Interviewer: The target is a 4Fe-4S dicluster domain-containing protein from the Asgard group: MDIKIKEEYCKGCEYCIEVCPQEIFQKSKRYNEKGYNVPELNNSKSCTGCKKCELICPEMAITISKEEENKKK

The starting nanobody, numbered sequentially like the target, is: QVQLVESGGGLVQVGGSLRLSCVVSGSVEDLDLMGWYRQAPGKRREMVADIFRSGRAFYAGSVKGRFTISRDNAKKTSYLQMNNVKPEDTGVYYCRLVDYESYWGQGTQVTVSS

Predicted complex (target, then binder):
């Protein structure tokens, strides 16, 4: 699964951390240009593609996709 | 099929209190987020409060300190305790559930009168 975080959209609500059943997201020590603490990916966990993080993010900063979806006619 | 049923809405005096309930029925694997939104006439629906399965709660700035969200996971129910209500709290209150999809209730009217 391809997980993209548009950190410039993030406002640090931590909803993605709370909602992910696989615990893909965790707190980071990074801040975006607006001063919000952004999440990071936990490399020890595997995303199942449930898209709960996409659904929950109020800033629409997270995108979940399969690499196979990049194959277009 | 998943259904959300709100109750407890009605008329309340300024400074008064009201408690809303939302019961989830149907097959739901996870109750990740239960929340409350509201919509006043002519305005956009806005978030009021959200509570995660962990019990961690989030509030809109306009209601912080006055409203409390809670949940009973065994009963698949969320509660919104509205204290010290103001005229701007008037609107239709919708419960929300996030699982693998986002679900909405039908809404319950809250009217704050002087």

Designer: All structures and outcomes here come from a prediction model, not from laboratory measurements.

Interviewer: What does Arg56Gln do to the nanobody?

Designer: Arg56, in CDR2, forms salt bridges with the target's Glu14 and Glu18. With glutamine, binding is less likely, by the model, and no reliable pose emerges. A shorter, neutral side chain probably cannot replace those charge pairs.

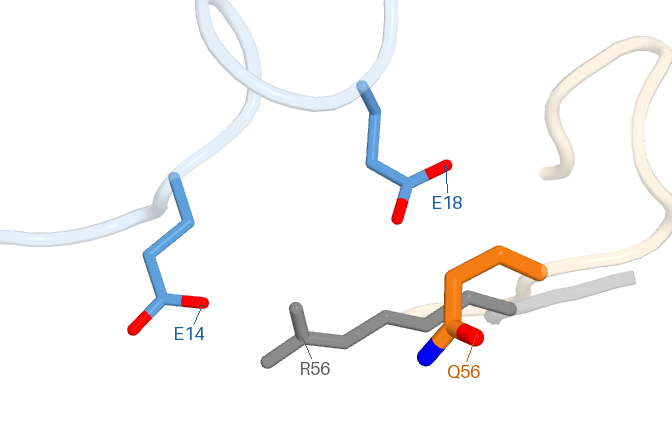
Arg56Gln beside the target's Glu14 and Glu18, with the old side chain gray, the new one orange and target residues blue. Only one of the repeated predictions is pictured each time, with dashes for its possible hydrogen bonds; only those that persist from model to model count as bonds in the text.

Interviewer: And Asp30Gln + Asp32Tyr, in CDR1?

Designer: Both aspartates pair with the target's Lys52, and Asp32 also rests against its Val19. The model rates this candidate less likely to bind and cannot place it with confidence. Stripping Lys52 of both acidic partners is a plausible cause, though the mutations cannot be judged separately.

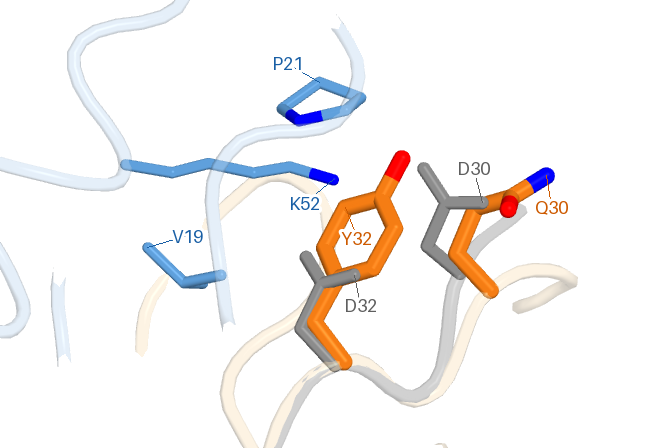
Asp30Gln + Asp32Tyr laid onto the earlier pose, near the target's Val19, Pro21 and Lys52.

Interviewer: How about Arg56Gly + Phe58Met?

Designer: Arg56 holds the two target glutamates, while Phe58 lies against the target's Tyr15. Predicted binding becomes less likely, with an uncertain pose. Losing the arginine's charge may be enough, as the glutamine suggests, so methionine's part is unclear.

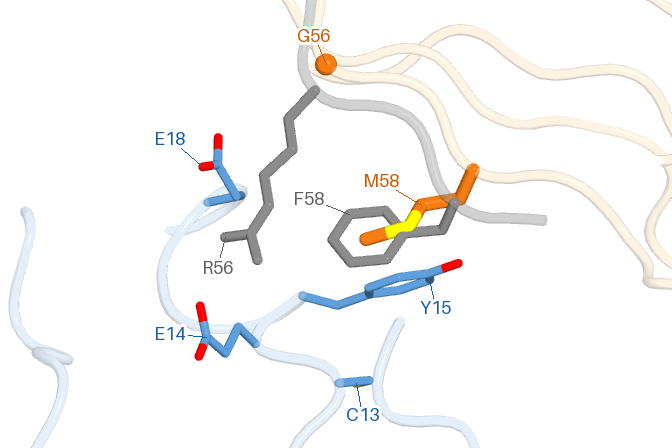
Arg56Gly + Phe58Met near the target's Glu14, Tyr15 and Glu18.

Interviewer: What happens with Asp50Glu + Asp99Val?

Designer: Asp50, in CDR2, touches and hydrogen-bonds to the target's Tyr15; Asp99, in CDR3, only grazes its Lys52. This pair is less likely to bind, by the model, which settles on no clear arrangement. A longer acid may fit poorly against Tyr15, or removing an acid near Lys52 may matter.

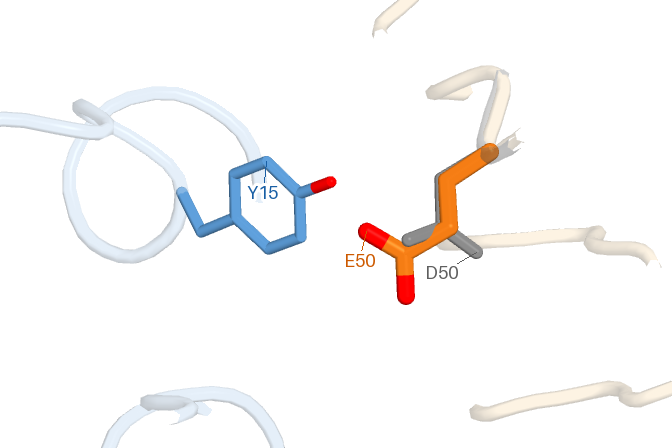
Asp50Glu laid onto the earlier pose, beside the target's Tyr15.

Interviewer: And Asp99Arg + Tyr100Asp, both in CDR3?

Designer: Asp99 sits at the edge of the target's Lys52, and Tyr100 leans on that lysine and Cys50. The model finds binding less likely and the placement doubtful. Arginine could repel the lysine, and aspartate gives up the ring's packing surface.

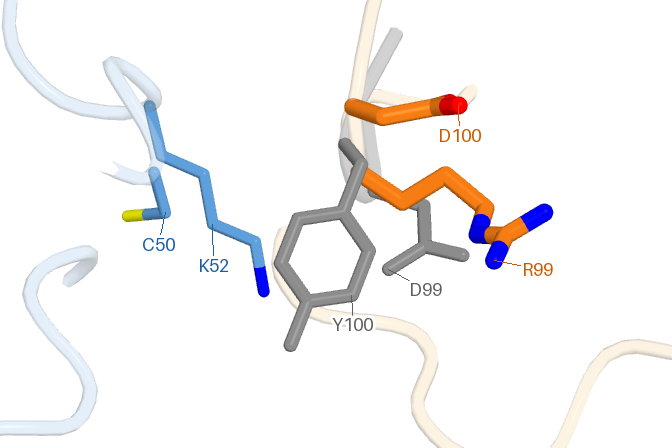
Asp99Arg + Tyr100Asp near the target's Cys50 and Lys52.

Interviewer: What about Ser54Tyr + Phe58Leu, in CDR2?

Designer: Ser54 hydrogen-bonds to the target's Glu18, and Phe58 meets its Tyr15. The candidate is less likely to bind, by the model, and lacks a dependable pose. Either a disrupted hydrogen bond or the lost aromatic pairing could be responsible.

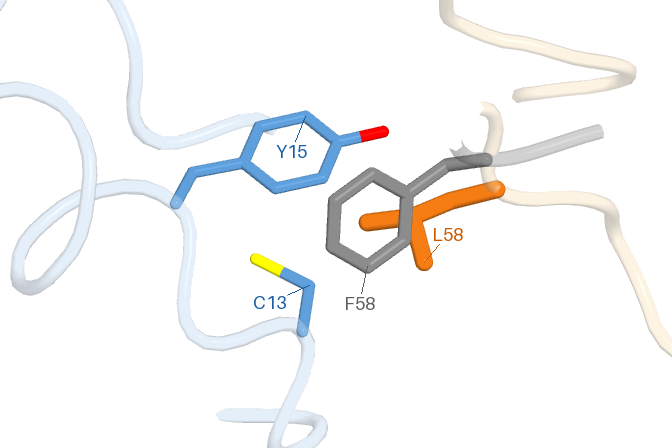
Phe58Leu beside the target's Cys13 and Tyr15.

Interviewer: How does Ser54Asp + Glu101Arg fare?

Designer: Ser54 bonds to the target's Glu18, while Glu101, in CDR3, brushes its Leu55. Binding is again predicted to be less likely, with no convincing complex. Aspartate would put like charges together at Glu18, though the arginine may contribute too.

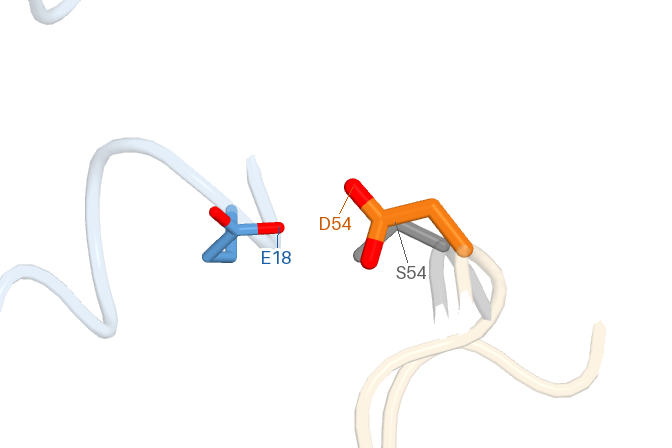
Ser54Asp laid onto the earlier pose, beside the target's Glu18.

Interviewer: And Phe52Trp on its own?

Designer: The nanobody's Phe52, in CDR2, nestles among the target's Tyr15, Glu18 and Ile56. Tryptophan makes binding less likely, by the model, and leaves the pose unresolved. The space may be too tight for a double ring. The starting design is still the running best.

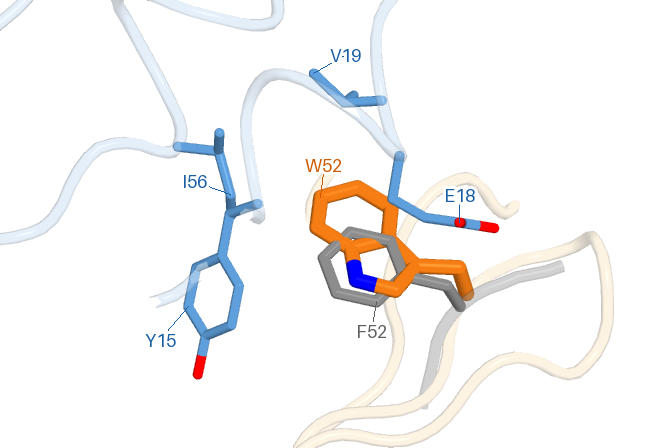
Phe52Trp among the target's Tyr15, Glu18, Val19 and Ile56.

Interviewer: What comes of Leu33Ala + Ser54Arg?

Designer: Leu33, in CDR1, contacts the target's Tyr15 and Ile56, and Ser54 has its bond to Glu18. This candidate is more likely to bind, by the model, and becomes the running best. Ala33 hardly reaches Ile56, but Arg54 forms a salt bridge with the target's Glu23. A long, positive side chain plausibly suits this acidic patch, although neither mutation is tested alone.

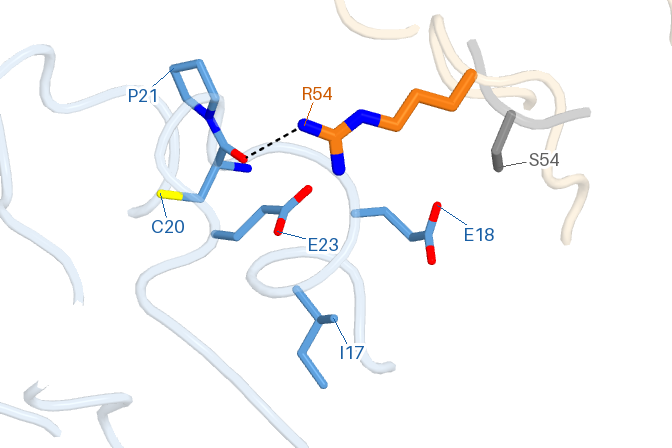
Ser54Arg near the target's Ile17, Glu18, Pro21 and Glu23.

Interviewer: On that design, what does Asp50Leu do?

Designer: Asp50 still touches and hydrogen-bonds to the target's Tyr15. The model judges the leucine version more likely to bind, so it is carried forward. Leu50 keeps the packing without the hydrogen bond. Burying a charge against the ring probably costs more than that bond returns, which would also fit the earlier glutamate result.

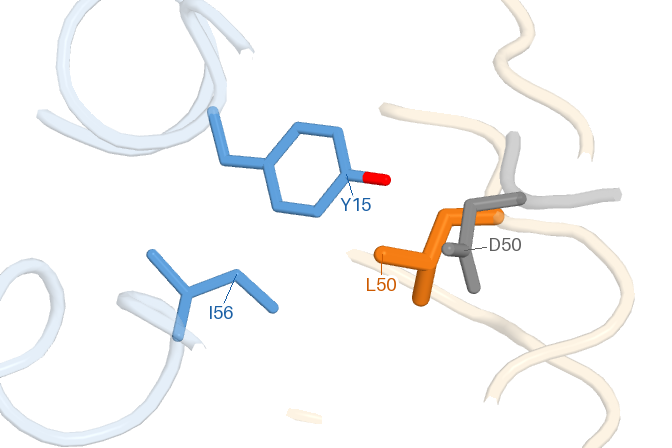
Asp50Leu beside the target's Tyr15 and Ile56.

Interviewer: And Glu29Tyr + Glu101Gln?

Designer: Glu29, in CDR1, has no consistent target contact, and Glu101 skims the target's Leu55. Together the mutations make binding more likely, by the model, and both join the running best. Neither new residue makes more contact than before. Elsewhere, the nanobody's Asp32 picks up Val19, and its Tyr100 leaves Cys50. These shifts do not clearly explain the gain.

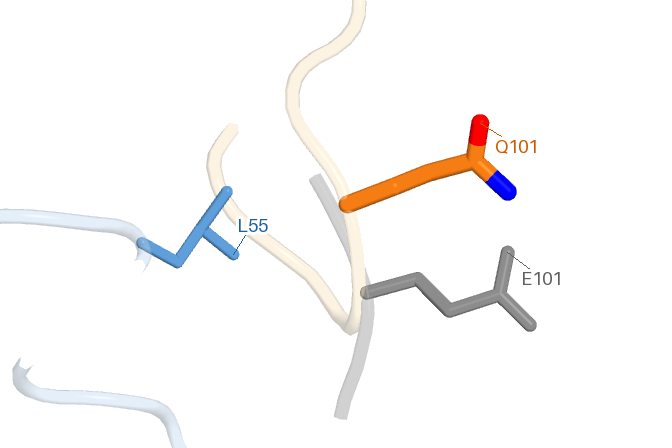
Glu101Gln beside the target's Leu55.

Interviewer: What about Ser102Gln, in CDR3?

Designer: Ser102 now only just reaches the target's Leu55. The candidate is about as likely to bind, by the model, so serine stays. Glutamine is equally peripheral, and Asp32 loses its contact with the target's Val19. This edge position seems to contribute little.

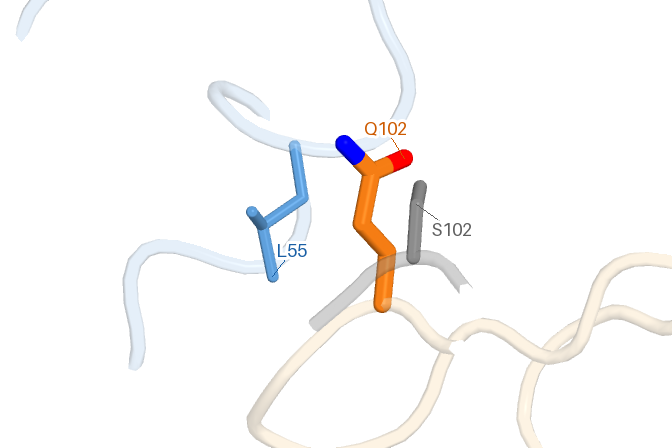
Ser102Gln beside the target's Leu55.

Interviewer: How does Tyr100Phe compare?

Designer: In the running best, Tyr100 lightly touches the target's Leu55. Without its hydroxyl, the model considers binding less likely. Phe100 settles against the target's Lys52, but the nanobody's Arg53 comes close to that same positive charge. Asp32 also loses the target's Val19, and Val98 its Ile56. Repulsion and looser packing may outweigh the new contact, and tyrosine stays.

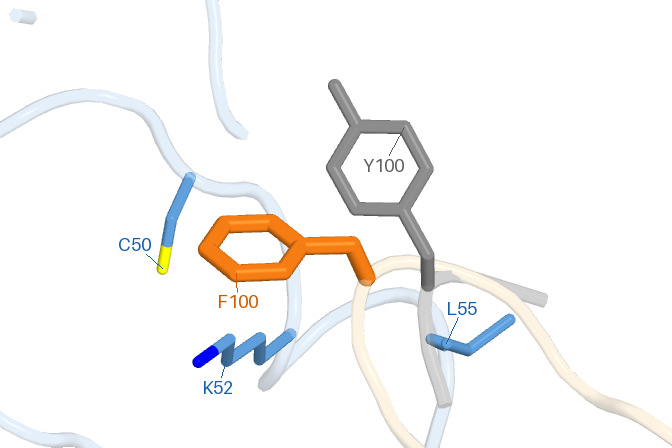
Tyr100Phe near the target's Cys50, Lys52 and Leu55.

Interviewer: And Val98Phe?

Designer: Val98, in CDR3, sits against Leu55 and Ile56 on a target helix. Phenylalanine is more likely to bind, by the model, giving a new running best. It touches the same two residues, so the broad ring presumably covers that hydrophobic surface more fully.

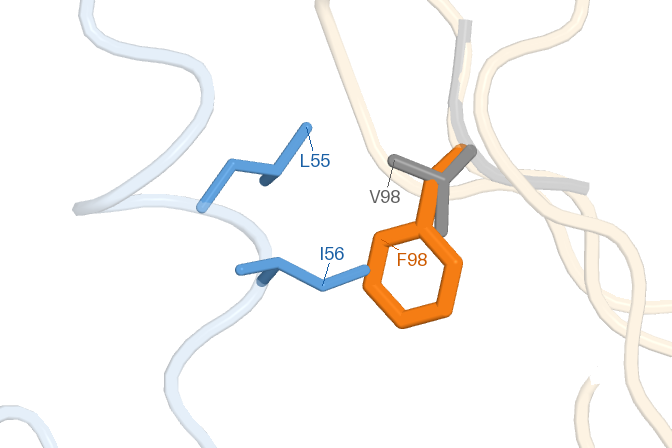
Val98Phe against the target's Leu55 and Ile56.

Interviewer: What does Ala33Pro do in CDR1?

Designer: Ala33 makes only glancing contact with the target's Ile56. With proline, predicted binding is far less likely. Pro33 reaches the target's Val19, Leu50 gains its Ile56, and Asp32 and Phe98 form backbone hydrogen bonds with its Lys52. However, Asp32 loses its salt bridge to Lys52 and its packing on both that lysine and Val19. The rigid proline probably reshapes the loop, and the added contacts do not compensate.

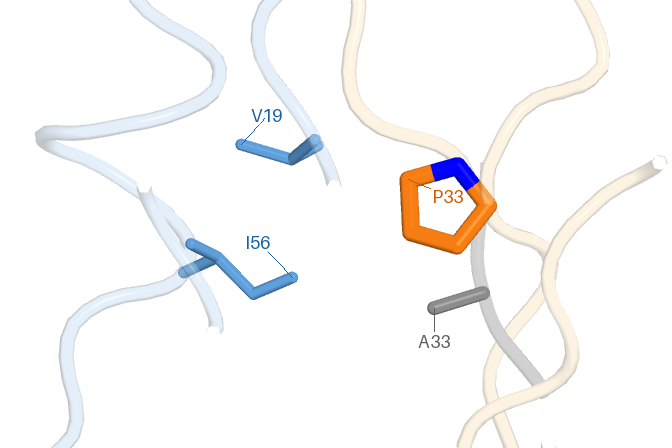
Ala33Pro near the target's Val19 and Ile56.

Interviewer: How about Phe98Leu?

Designer: Phe98 covers the target's Leu55 and Ile56. The leucine candidate is much less likely to bind, by the model. It retains both contacts, and the nanobody's Arg96 even gains a hydrogen bond to the backbone of Leu55. The contacts do not explain so large a drop, but with valine also trailing phenylalanine, a flat ring seems to fit better than a branched chain.

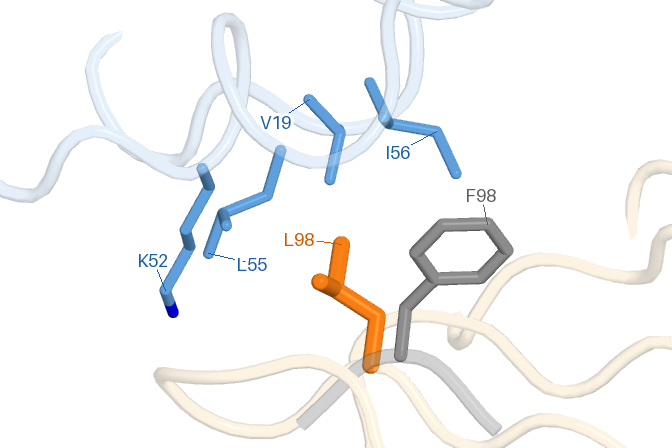
Phe98Leu near the target's Val19, Lys52, Leu55 and Ile56.

Interviewer: And Phe52Lys + Tyr100Thr?

Designer: Phe52 is surrounded by the target's Tyr15, Glu18, Val19 and Ile56, and Tyr100 now rests on its Lys52. The model makes this candidate far less likely to bind and offers no trustworthy pose. Putting a charge in a mostly hydrophobic site is a likely problem, but shrinking Tyr100 may share the blame.

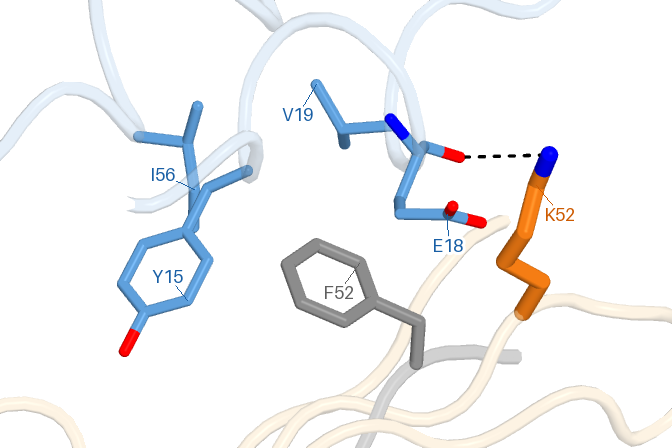
Phe52Lys among the target's Tyr15, Glu18, Val19 and Ile56.

Interviewer: Which design is best overall?

Designer: The one carrying Glu29Tyr + Leu33Ala + Asp50Leu + Ser54Arg + Val98Phe + Glu101Gln. It has a confidently predicted interface and is far more likely to bind than the start, by the model. Its sequence is: QVQLVESGGGLVQVGGSLRLSCVVSGSVYDLDAMGWYRQAPGKRREMVALIFRRGRAFYAGSVKGRFTISRDNAKKTSYLQMNNVKPEDTGVYYCRLFDYQSYWGQGTQVTVSS

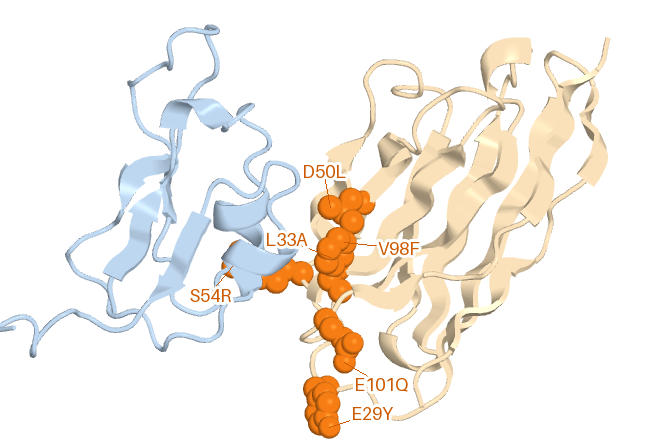
The whole final complex, with the target pale blue, the nanobody pale orange and side chains that differ from the start as orange spheres.

Interviewer: So what does this target want from a binder?

Designer: The predictions favor a hydrophobic center flanked by complementary charges. In the center, the nanobody's Leu50 and Phe58 meet the target's Tyr15, Phe52 fits among Tyr15, Glu18, Val19 and Ile56, and Phe98 covers Leu55 and Ile56. On one flank, Arg54 and Arg56 pair with the target's acidic Glu14, Glu18 and Glu23. On the other, Asp30 and Asp32 pair with its Lys52, with Tyr100 alongside.

The predictions disfavor removing those salt bridges or bringing like charges together. In the nanobody, they also argue against an acid at position 50, tryptophan at 52, proline at 33, branched side chains in place of Phe98 and loss of Tyr100's hydroxyl. The preferences at 30, 32, 54 and 58 are less certain, since those positions change only alongside others.